# Designing a minibinder against ribosomal RNA large subunit methyltransferase H

A tryptophan sits in a loop of this target, an enzyme from unclassified Alphaproteobacteria, beside helices bearing leucines, a methionine and charged side chains. The binder that faces this site has 64 residues.

Target sequence: MQITLSVIGKLKDPALKSLFDEYKKRLEWKVALHEFEGKGSCQKEGEVLLKSLPPSTFMIILDEKGENLKSEEFAALLKNIQIHHQGKVAFVIGGPKGLSEDVKTKAEKSLSFGRLTWPHLLIRVMLMEQLYRAQQILKSHPYHRK

Starting binder: MTEEEREFRERADYLIAIAKRFAEQETDPAKRANLERAERILKRARIFMPYAEADNDLEKWDAQ

Folding the sequences together gives this model.
Amino acid sequence: MQITLSVIGKLKDPALKSLFDEYKKRLEWKVALHEFEGKGSCQKEGEVLLKSLPPSTFMIILDEKGENLKSEEFAALLKNIQIHHQGKVAFVIGGPKGLSEDVKTKAEKSLSFGRLTWPHLLIRVMLMEQLYRAQQILKSHPYHRK
Amino acid sequence: MTEEEREFRERADYLIAIAKRFAEQETDPAKRANLERAERILKRARIFMPYAEADNDLEKWDAQ
Repeated sequence: MQITLSVIGKLKDPALKSLFDEYKKRLEWKVALHEFEGKGSCQKEGEVLLKSLPPSTFMIILDEKGENLKSEEFAALLKNIQIHHQGKVAFVIGGPKGLSEDVKTKAEKSLSFGRLTWPHLLIRVMLMEQLYRAQQILKSHPYHRK
Repeated sequence: MTEEEREFRERADYLIAIAKRFAEQETDPAKRANLERAERILKRARIFMPYAEADNDLEKWDAQ
């Protein structure tokens, strides 16, 4: 599993960064984090985000209108990507201005963490928690063990 | 409280619990202090974000 996380906004707070890094340490999957300054229009932010993605990567955006998957459903999605997309996935998170239409139309999947707005810097931490939970689900389910 | 607020608080509570567990497991005092502060930051977000929710923050996501 090769995970790319491309986000608008740099997480500068040492406390939240330590929490993010602890999740990253506990994930067996490699996570490449790309943080970009939220400057200019959301179209310019979208261009930067798209250029940061590896070729042939299954792109998932985080958007309030996206599907709010249960943890088991999210784990199943990741397993499907592992099997059918060479385990290459990218998660894209916009800044306060949201994601451009170019990013939204190119996304393979759109997910949300519920209908309430989370602070944008926390969304990446929430994603890491969901990835960690999905990893635990996949390791504990006998059918999904290697 | 609304269903959306309840879901938000449940997700926040889970993040808080995990941050606390990571801090309890950390032996490096500097790293543990950072994780304990992360727990406090999440607790503040849990408290204050429902007030922001009253301003229809989900629609701000949709407006993008």

The structures and binding outcomes here are all predictions, with no affinity measurements behind them. Each trial mutates the parent, meaning the best binder so far. Mutations made together share one outcome, so the reasons offered are inferences.

## 1. E4R and R11H

Binder E4 rests on target R115 and L116, while binder R11 hydrogen-bonds to target N68 and the F113 backbone and lies against F113 and W118. What do E4R and R11H do to this end of helix 1?

The design ranks lower. The pose shifts, R4 finds no stable partner, and H11 has only a hydrogen bond to target Q130. Histidine probably lacks arginine's reach, and R4 may be repelled by target R115.

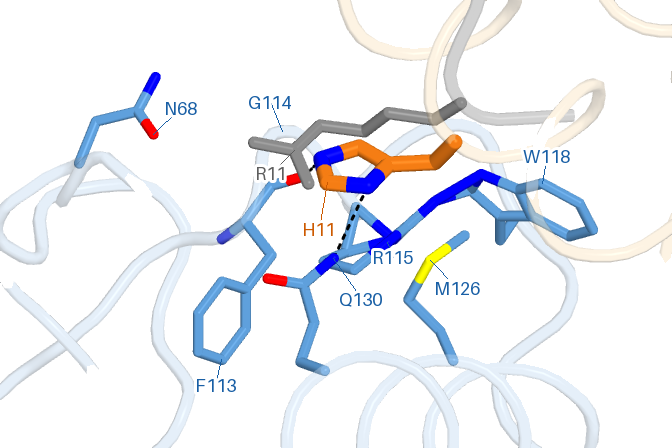
R11H near target N68, F113, W118 and Q130, with the old side chain gray, the new one orange and target residues blue. The close-ups each come from a single predicted structure, whose polar contacts are dashed; the discussion ignores those that don't recur across predictions.

## 2. E4V, A38G and M49K

In helix 2, binder A38 touches target A15 and L19, and binder M49 meets target P119. How do A38G and M49K fare alongside E4V?

Predicted binding is far weaker. V4 keeps the glutamate's partners, but G38 hardly reaches the target and K49 has no lasting contact. Removing a methyl group from a nonpolar patch, and putting glycine in a helix, may both be costly.

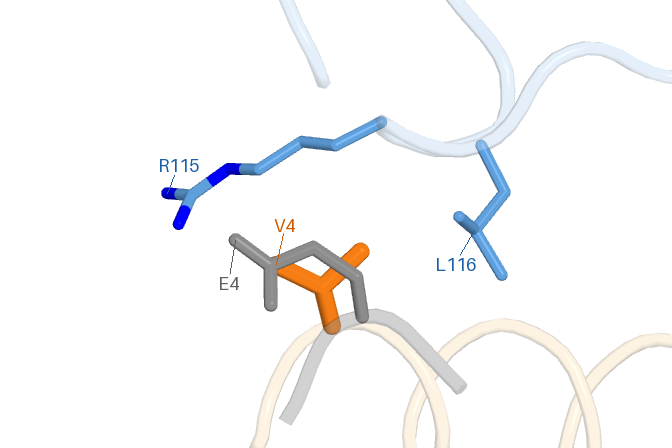
E4V beside target R115 and L116.

## 3. E53D, D57E and L58A

Binder loop residues E53, D57 and L58 have no stable hold on the target. Do E53D, D57E and L58A matter?

The rank is essentially unchanged. Both acids stay free and A58 just grazes target P119, suggesting that these positions contribute little in this pose.

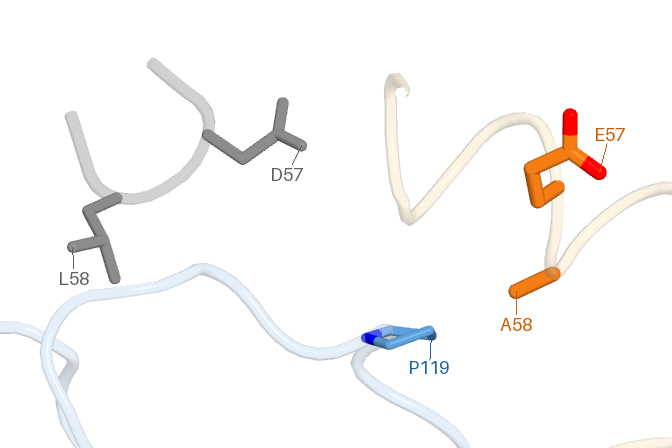
L58A and D57E near target P119, with the old binder overlaid on the new pose.

## 4. E5D and Y14F

Binder E5 brushes target L116, and binder Y14 lies against target E129 and R133. What follows from shortening one with E5D and removing the other's hydroxyl with Y14F?

This variant ranks lower. Both positions keep their partners, so their own contacts do not explain the drop. Elsewhere, binder E4 loses target L116 and binder R11 loses target W118.

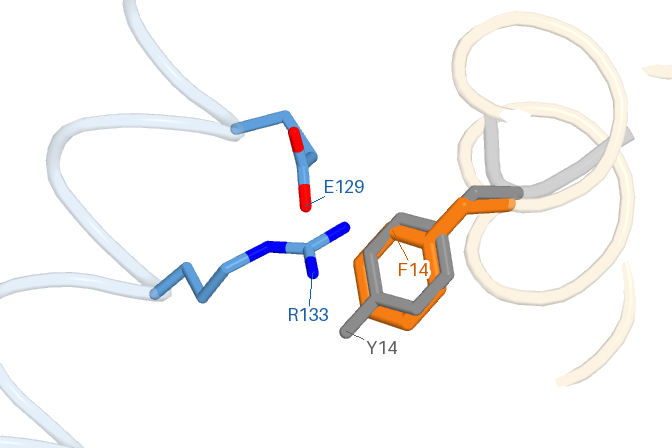
Y14F beside target E129 and R133.

## 5. E4D and Y14L

How do E4D, beside target R115 and L116, and Y14L, which removes the ring lying on target E129 and R133, compare with the parent?

Predicted binding holds about level. D4 keeps both partners, while L14 touches only R133. Position 14 apparently can do without a ring or a hydroxyl.

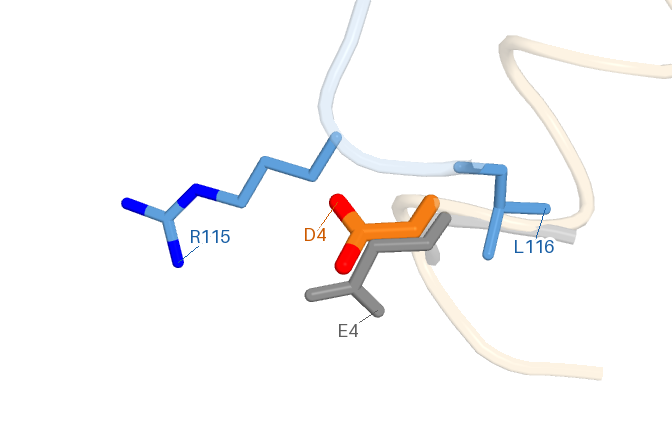
E4D beside target R115 and L116.

## 6. F22Y and R37Q

Binder F22 nestles among target L19, E22, Y23 and R26, and binder R37 forms a salt bridge with target D13 while touching A15. What is the effect of F22Y with R37Q?

The design ranks far lower. Y22 gains a hydrogen bond to target R26 but leaves Y23, and neutral Q37 keeps A15 without the salt bridge. Binder R11 also loses its bond to target N68. The new hydrogen bond seems a poor trade for the lost packing and charge pairing.

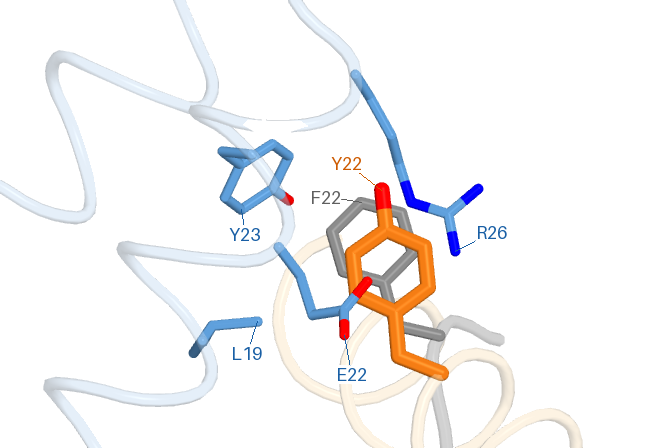
F22Y among target L19, E22, Y23 and R26.

## 7. Q25N, L35M and D57A

Binder Q25 hydrogen-bonds to target R26, binder L35 sits on target S18 and L19, and binder D57 is unengaged. What happens with Q25N, L35M and D57A?

Predicted binding is much weaker, and the complex cannot be placed reliably. Shorter asparagine might miss R26, or methionine might fit less snugly than leucine, but there are no trustworthy contacts to decide.

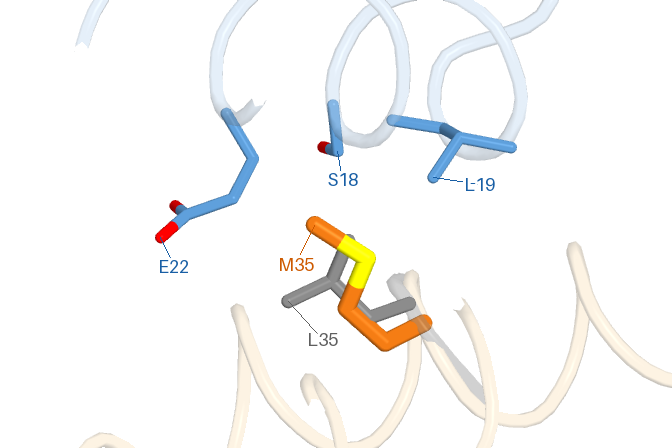
L35M with target S18, L19 and E22.

## 8. E7W and R11T

Binder E7 and R11 both hydrogen-bond to target N68, and R11 also engages target F113 and W118. How does the pairing of E7W and R11T do?

It ranks lower than the parent. W7 settles on target F113 and G114, and T11 touches only M126. The indole's packing probably cannot make up for the missing hydrogen bonds.

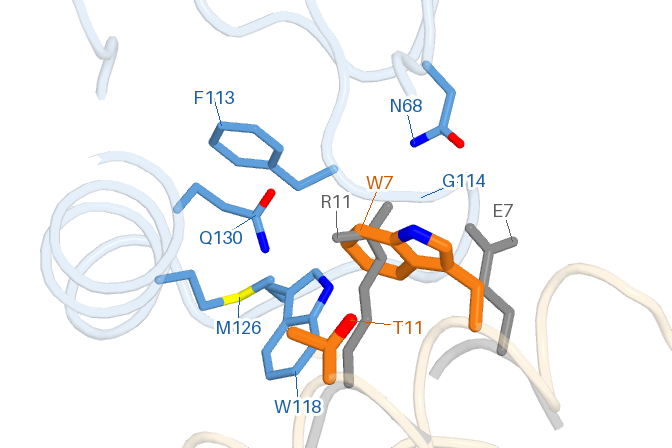
R11T and E7W near target N68, F113, G114 and M126.

## 9. F8Y and M49G

Binder F8 covers target L116 and W118, and binder M49 rests on target P119. What comes of F8Y and M49G?

Predicted binding is stronger, and this design becomes the parent. Y8 keeps the same partners, while G49 only skims target T117. Further along, binder P50, D55 and W61 now reach target L116, P96 and P119, respectively. Glycine may let the binder's tail turn toward the target, though its effect is not separated from the tyrosine's.

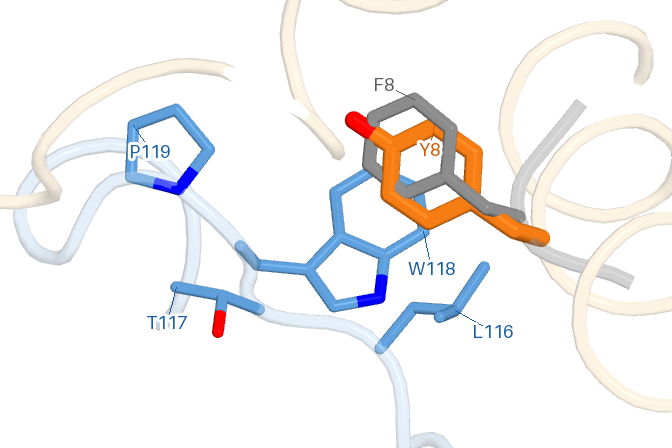
F8Y beside target L116, T117 and W118.

## 10. Y14Q, I18G and L58F

Binder L58 now lies among target L16, P119, L121 and L122. Binder Y14 meets target E129 and R133, and binder I18 touches target Y23. How do Y14Q, I18G and L58F fare together?

The design ranks higher, and all three mutations carry forward. F58 keeps the leucine's partners and adds target D13, Q14 hydrogen-bonds to target Q130 while staying on R133, and G18 makes little contact. A larger ring plausibly fills the nonpolar patch better, and an amide suits the polar surroundings of position 14.

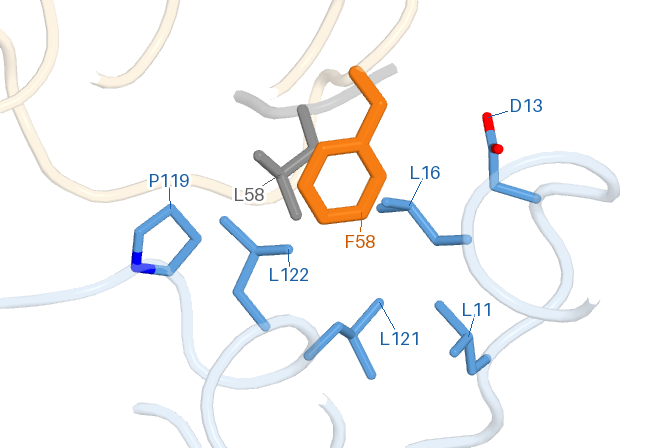
L58F among target D13, L16, P119, L121 and L122.

## 11. Y8W and Q14K

Binder Y8 lies on target L116 and W118, and binder Q14 engages target Q130 and R133. What do Y8W and Q14K bring?

Predicted binding is stronger, making this the new parent. W8 extends its coverage to target T117. K14 hydrogen-bonds to target S71 and lies along E129 and R133. The broader ring and lysine's reach may outweigh the like charge of R133 nearby.

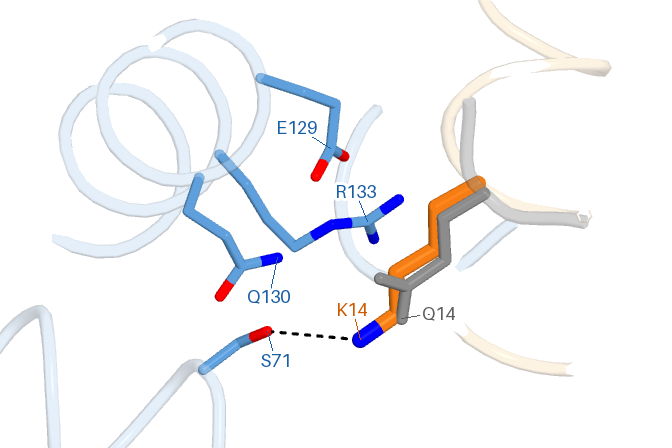
Q14K among target S71, E129, Q130 and R133.

## 12. E7P, A19G and A54S

Binder E7 bonds to target N68, binder A19 touches target L19, and binder A54 touches target T117. How does the design respond to E7P, A19G and A54S?

It ranks lower. P7 loses the hydrogen bond, G19 makes only glancing contact, and S54 has no stable partner. Proline and glycine may also unsettle helix 1.

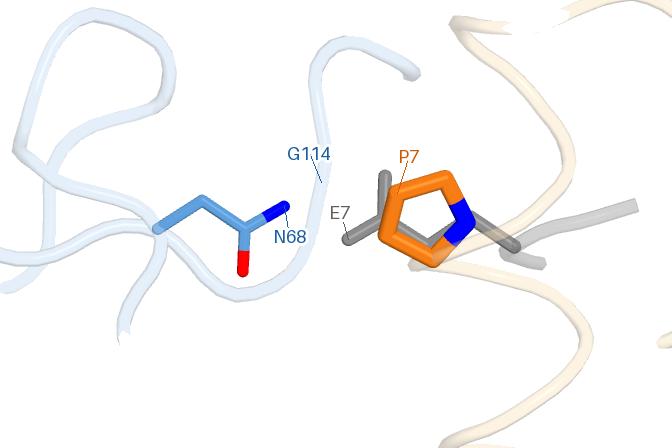
E7P near target N68 and G114.

## 13. W8M and K14E

Binder W8 spans target L116, T117 and W118, while binder K14 bonds to target S71 and lies between E129 and R133. What results from W8M and the charge reversal K14E?

Predicted binding is weaker. M8 loses T117, and E14 gains a salt bridge to R133 but gives up S71 and sits near the negative E129. Either charge at position 14 meets a like-charged neighbor, so the lost hydrogen bond or ring may matter more.

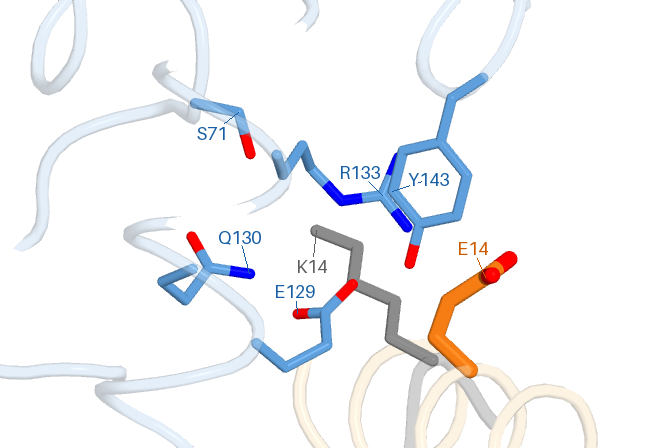
K14E near target S71, E129 and R133.

## 14. E5W, F22V and N34V

Binder E5 grazes target L116, binder F22 contacts target L19, E22, Y23 and R26, and binder N34 touches target P14. Where do E5W, F22V and N34V leave the design?

It ranks lower than the parent. W5 settles on L116 and V34 moves to target A15, but V22 falls short of R26. Binder E7 and R11 also lose bonds to target N68 and F113, respectively. Valine may be too small for position 22, and it favors helices poorly.

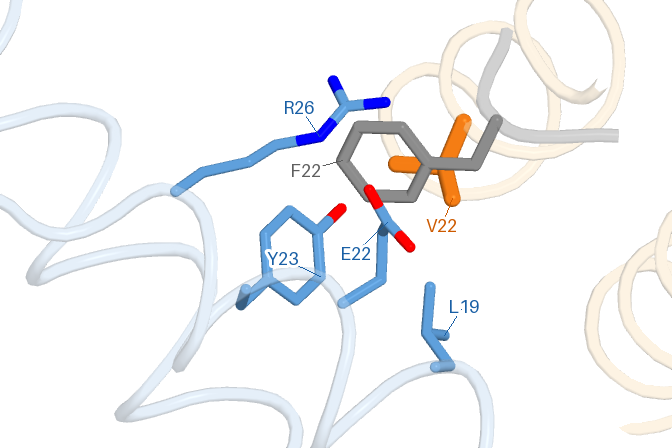
F22V among target L19, E22, Y23 and R26.

## 15. R11Y and K14Q

Binder R11 bonds to target N68 and the F113 backbone and lies on F113, W118 and M126, while binder K14 bonds to target S71. What changes with R11Y and K14Q?

The rank stays about the same, so the parent is kept. Y11 loses the backbone bond but retains the rest and adds target Q130, to which Q14 now bonds. Binder E7 gains a salt bridge with target R115. Tyrosine seems long and polar enough to do much of arginine's job.

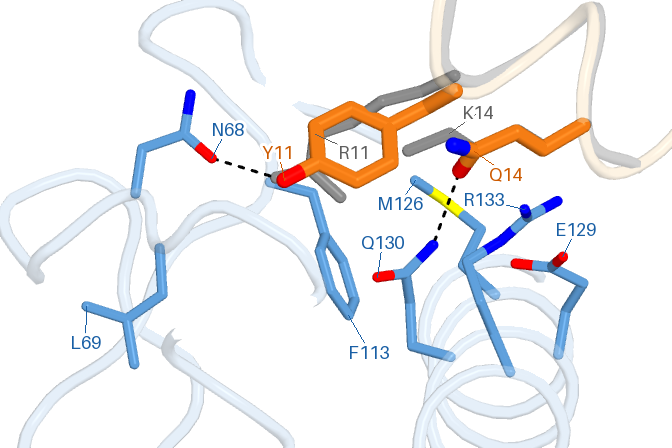
R11Y and K14Q near target N68, F113, M126, Q130 and R133.

## 16. E7L and R21V

Binder E7 hydrogen-bonds to target N68, and binder R21 rests on target Y143 near the positive K146. What do the nonpolar mutations E7L and R21V do?

Predicted binding is weaker. L7 merely brushes target N68 and K70, and V21 loses hold of the target. Relief from charge repulsion apparently does not repay the lost bond and packing.

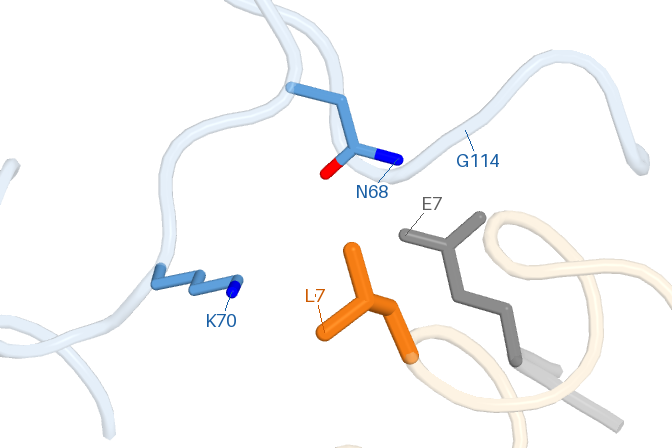
E7L near target N68, K70 and G114.

## 17. W8Y, R11Y and N56D

Binder W8 covers target L116, T117 and W118, and binder R11 engages target N68, F113, W118 and M126. Binder N56 hydrogen-bonds to target H120 and the L121 backbone. How do W8Y, R11Y and N56D compare?

The design ranks about level with the parent and is not kept. Y8 loses T117, Y11 again bonds to N68, and D56 bonds to the H120 backbone. Binder E7 trades target N68 for R115, so the gains and losses may cancel.

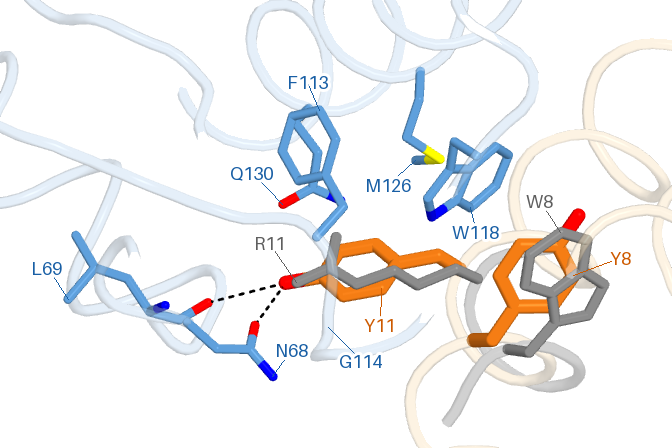
R11Y and W8Y near target N68, F113, W118 and M126.

## What this target wants from a binder

The best design comes from trial 11. It carries F8W, Y14K, I18G, M49G and L58F relative to the start, and ranks far higher, with a confidently predicted interface.

Final binder: MTEEEREWRERADKLIAGAKRFAEQETDPAKRANLERAERILKRARIFGPYAEADNDFEKWDAQ

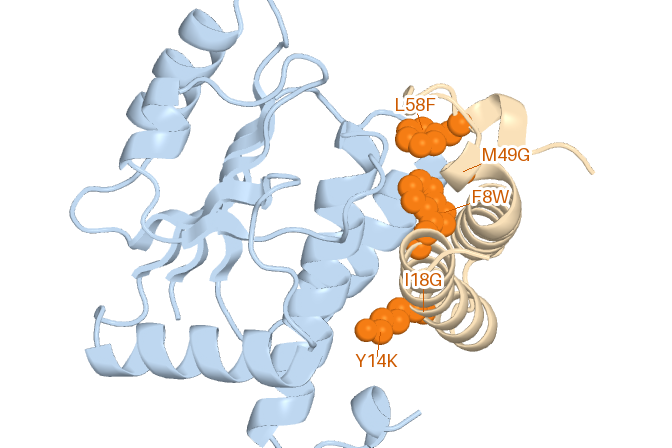
The final complex, with the target pale blue, the binder pale orange and side chains that differ from the start as orange spheres.

On helix 1, the predictions favor an aromatic ring at position 8 over target L116 and W118. Position 11 suits a long hydrogen-bonding residue, arginine or tyrosine, that reaches target N68 and F113, with glutamate beside it at 7. Lysine or glutamine fits the mixed charges around position 14, and phenylalanine at 22 fits against target L19, Y23 and R26.

Beyond that helix, the favored design keeps L35 and A38 on the target's S18, L19 and A15 patch, and R37 paired with target D13. Glycine at 49 accompanies a tail that lays F58 against target L16, P119, L121 and L122.

Although no mutation was tested alone, the predictions argue against short side chains at 11, proline or nonpolar residues at 7, valine or tyrosine at 22, glycine at 19 or 38, and removing the charge at 37.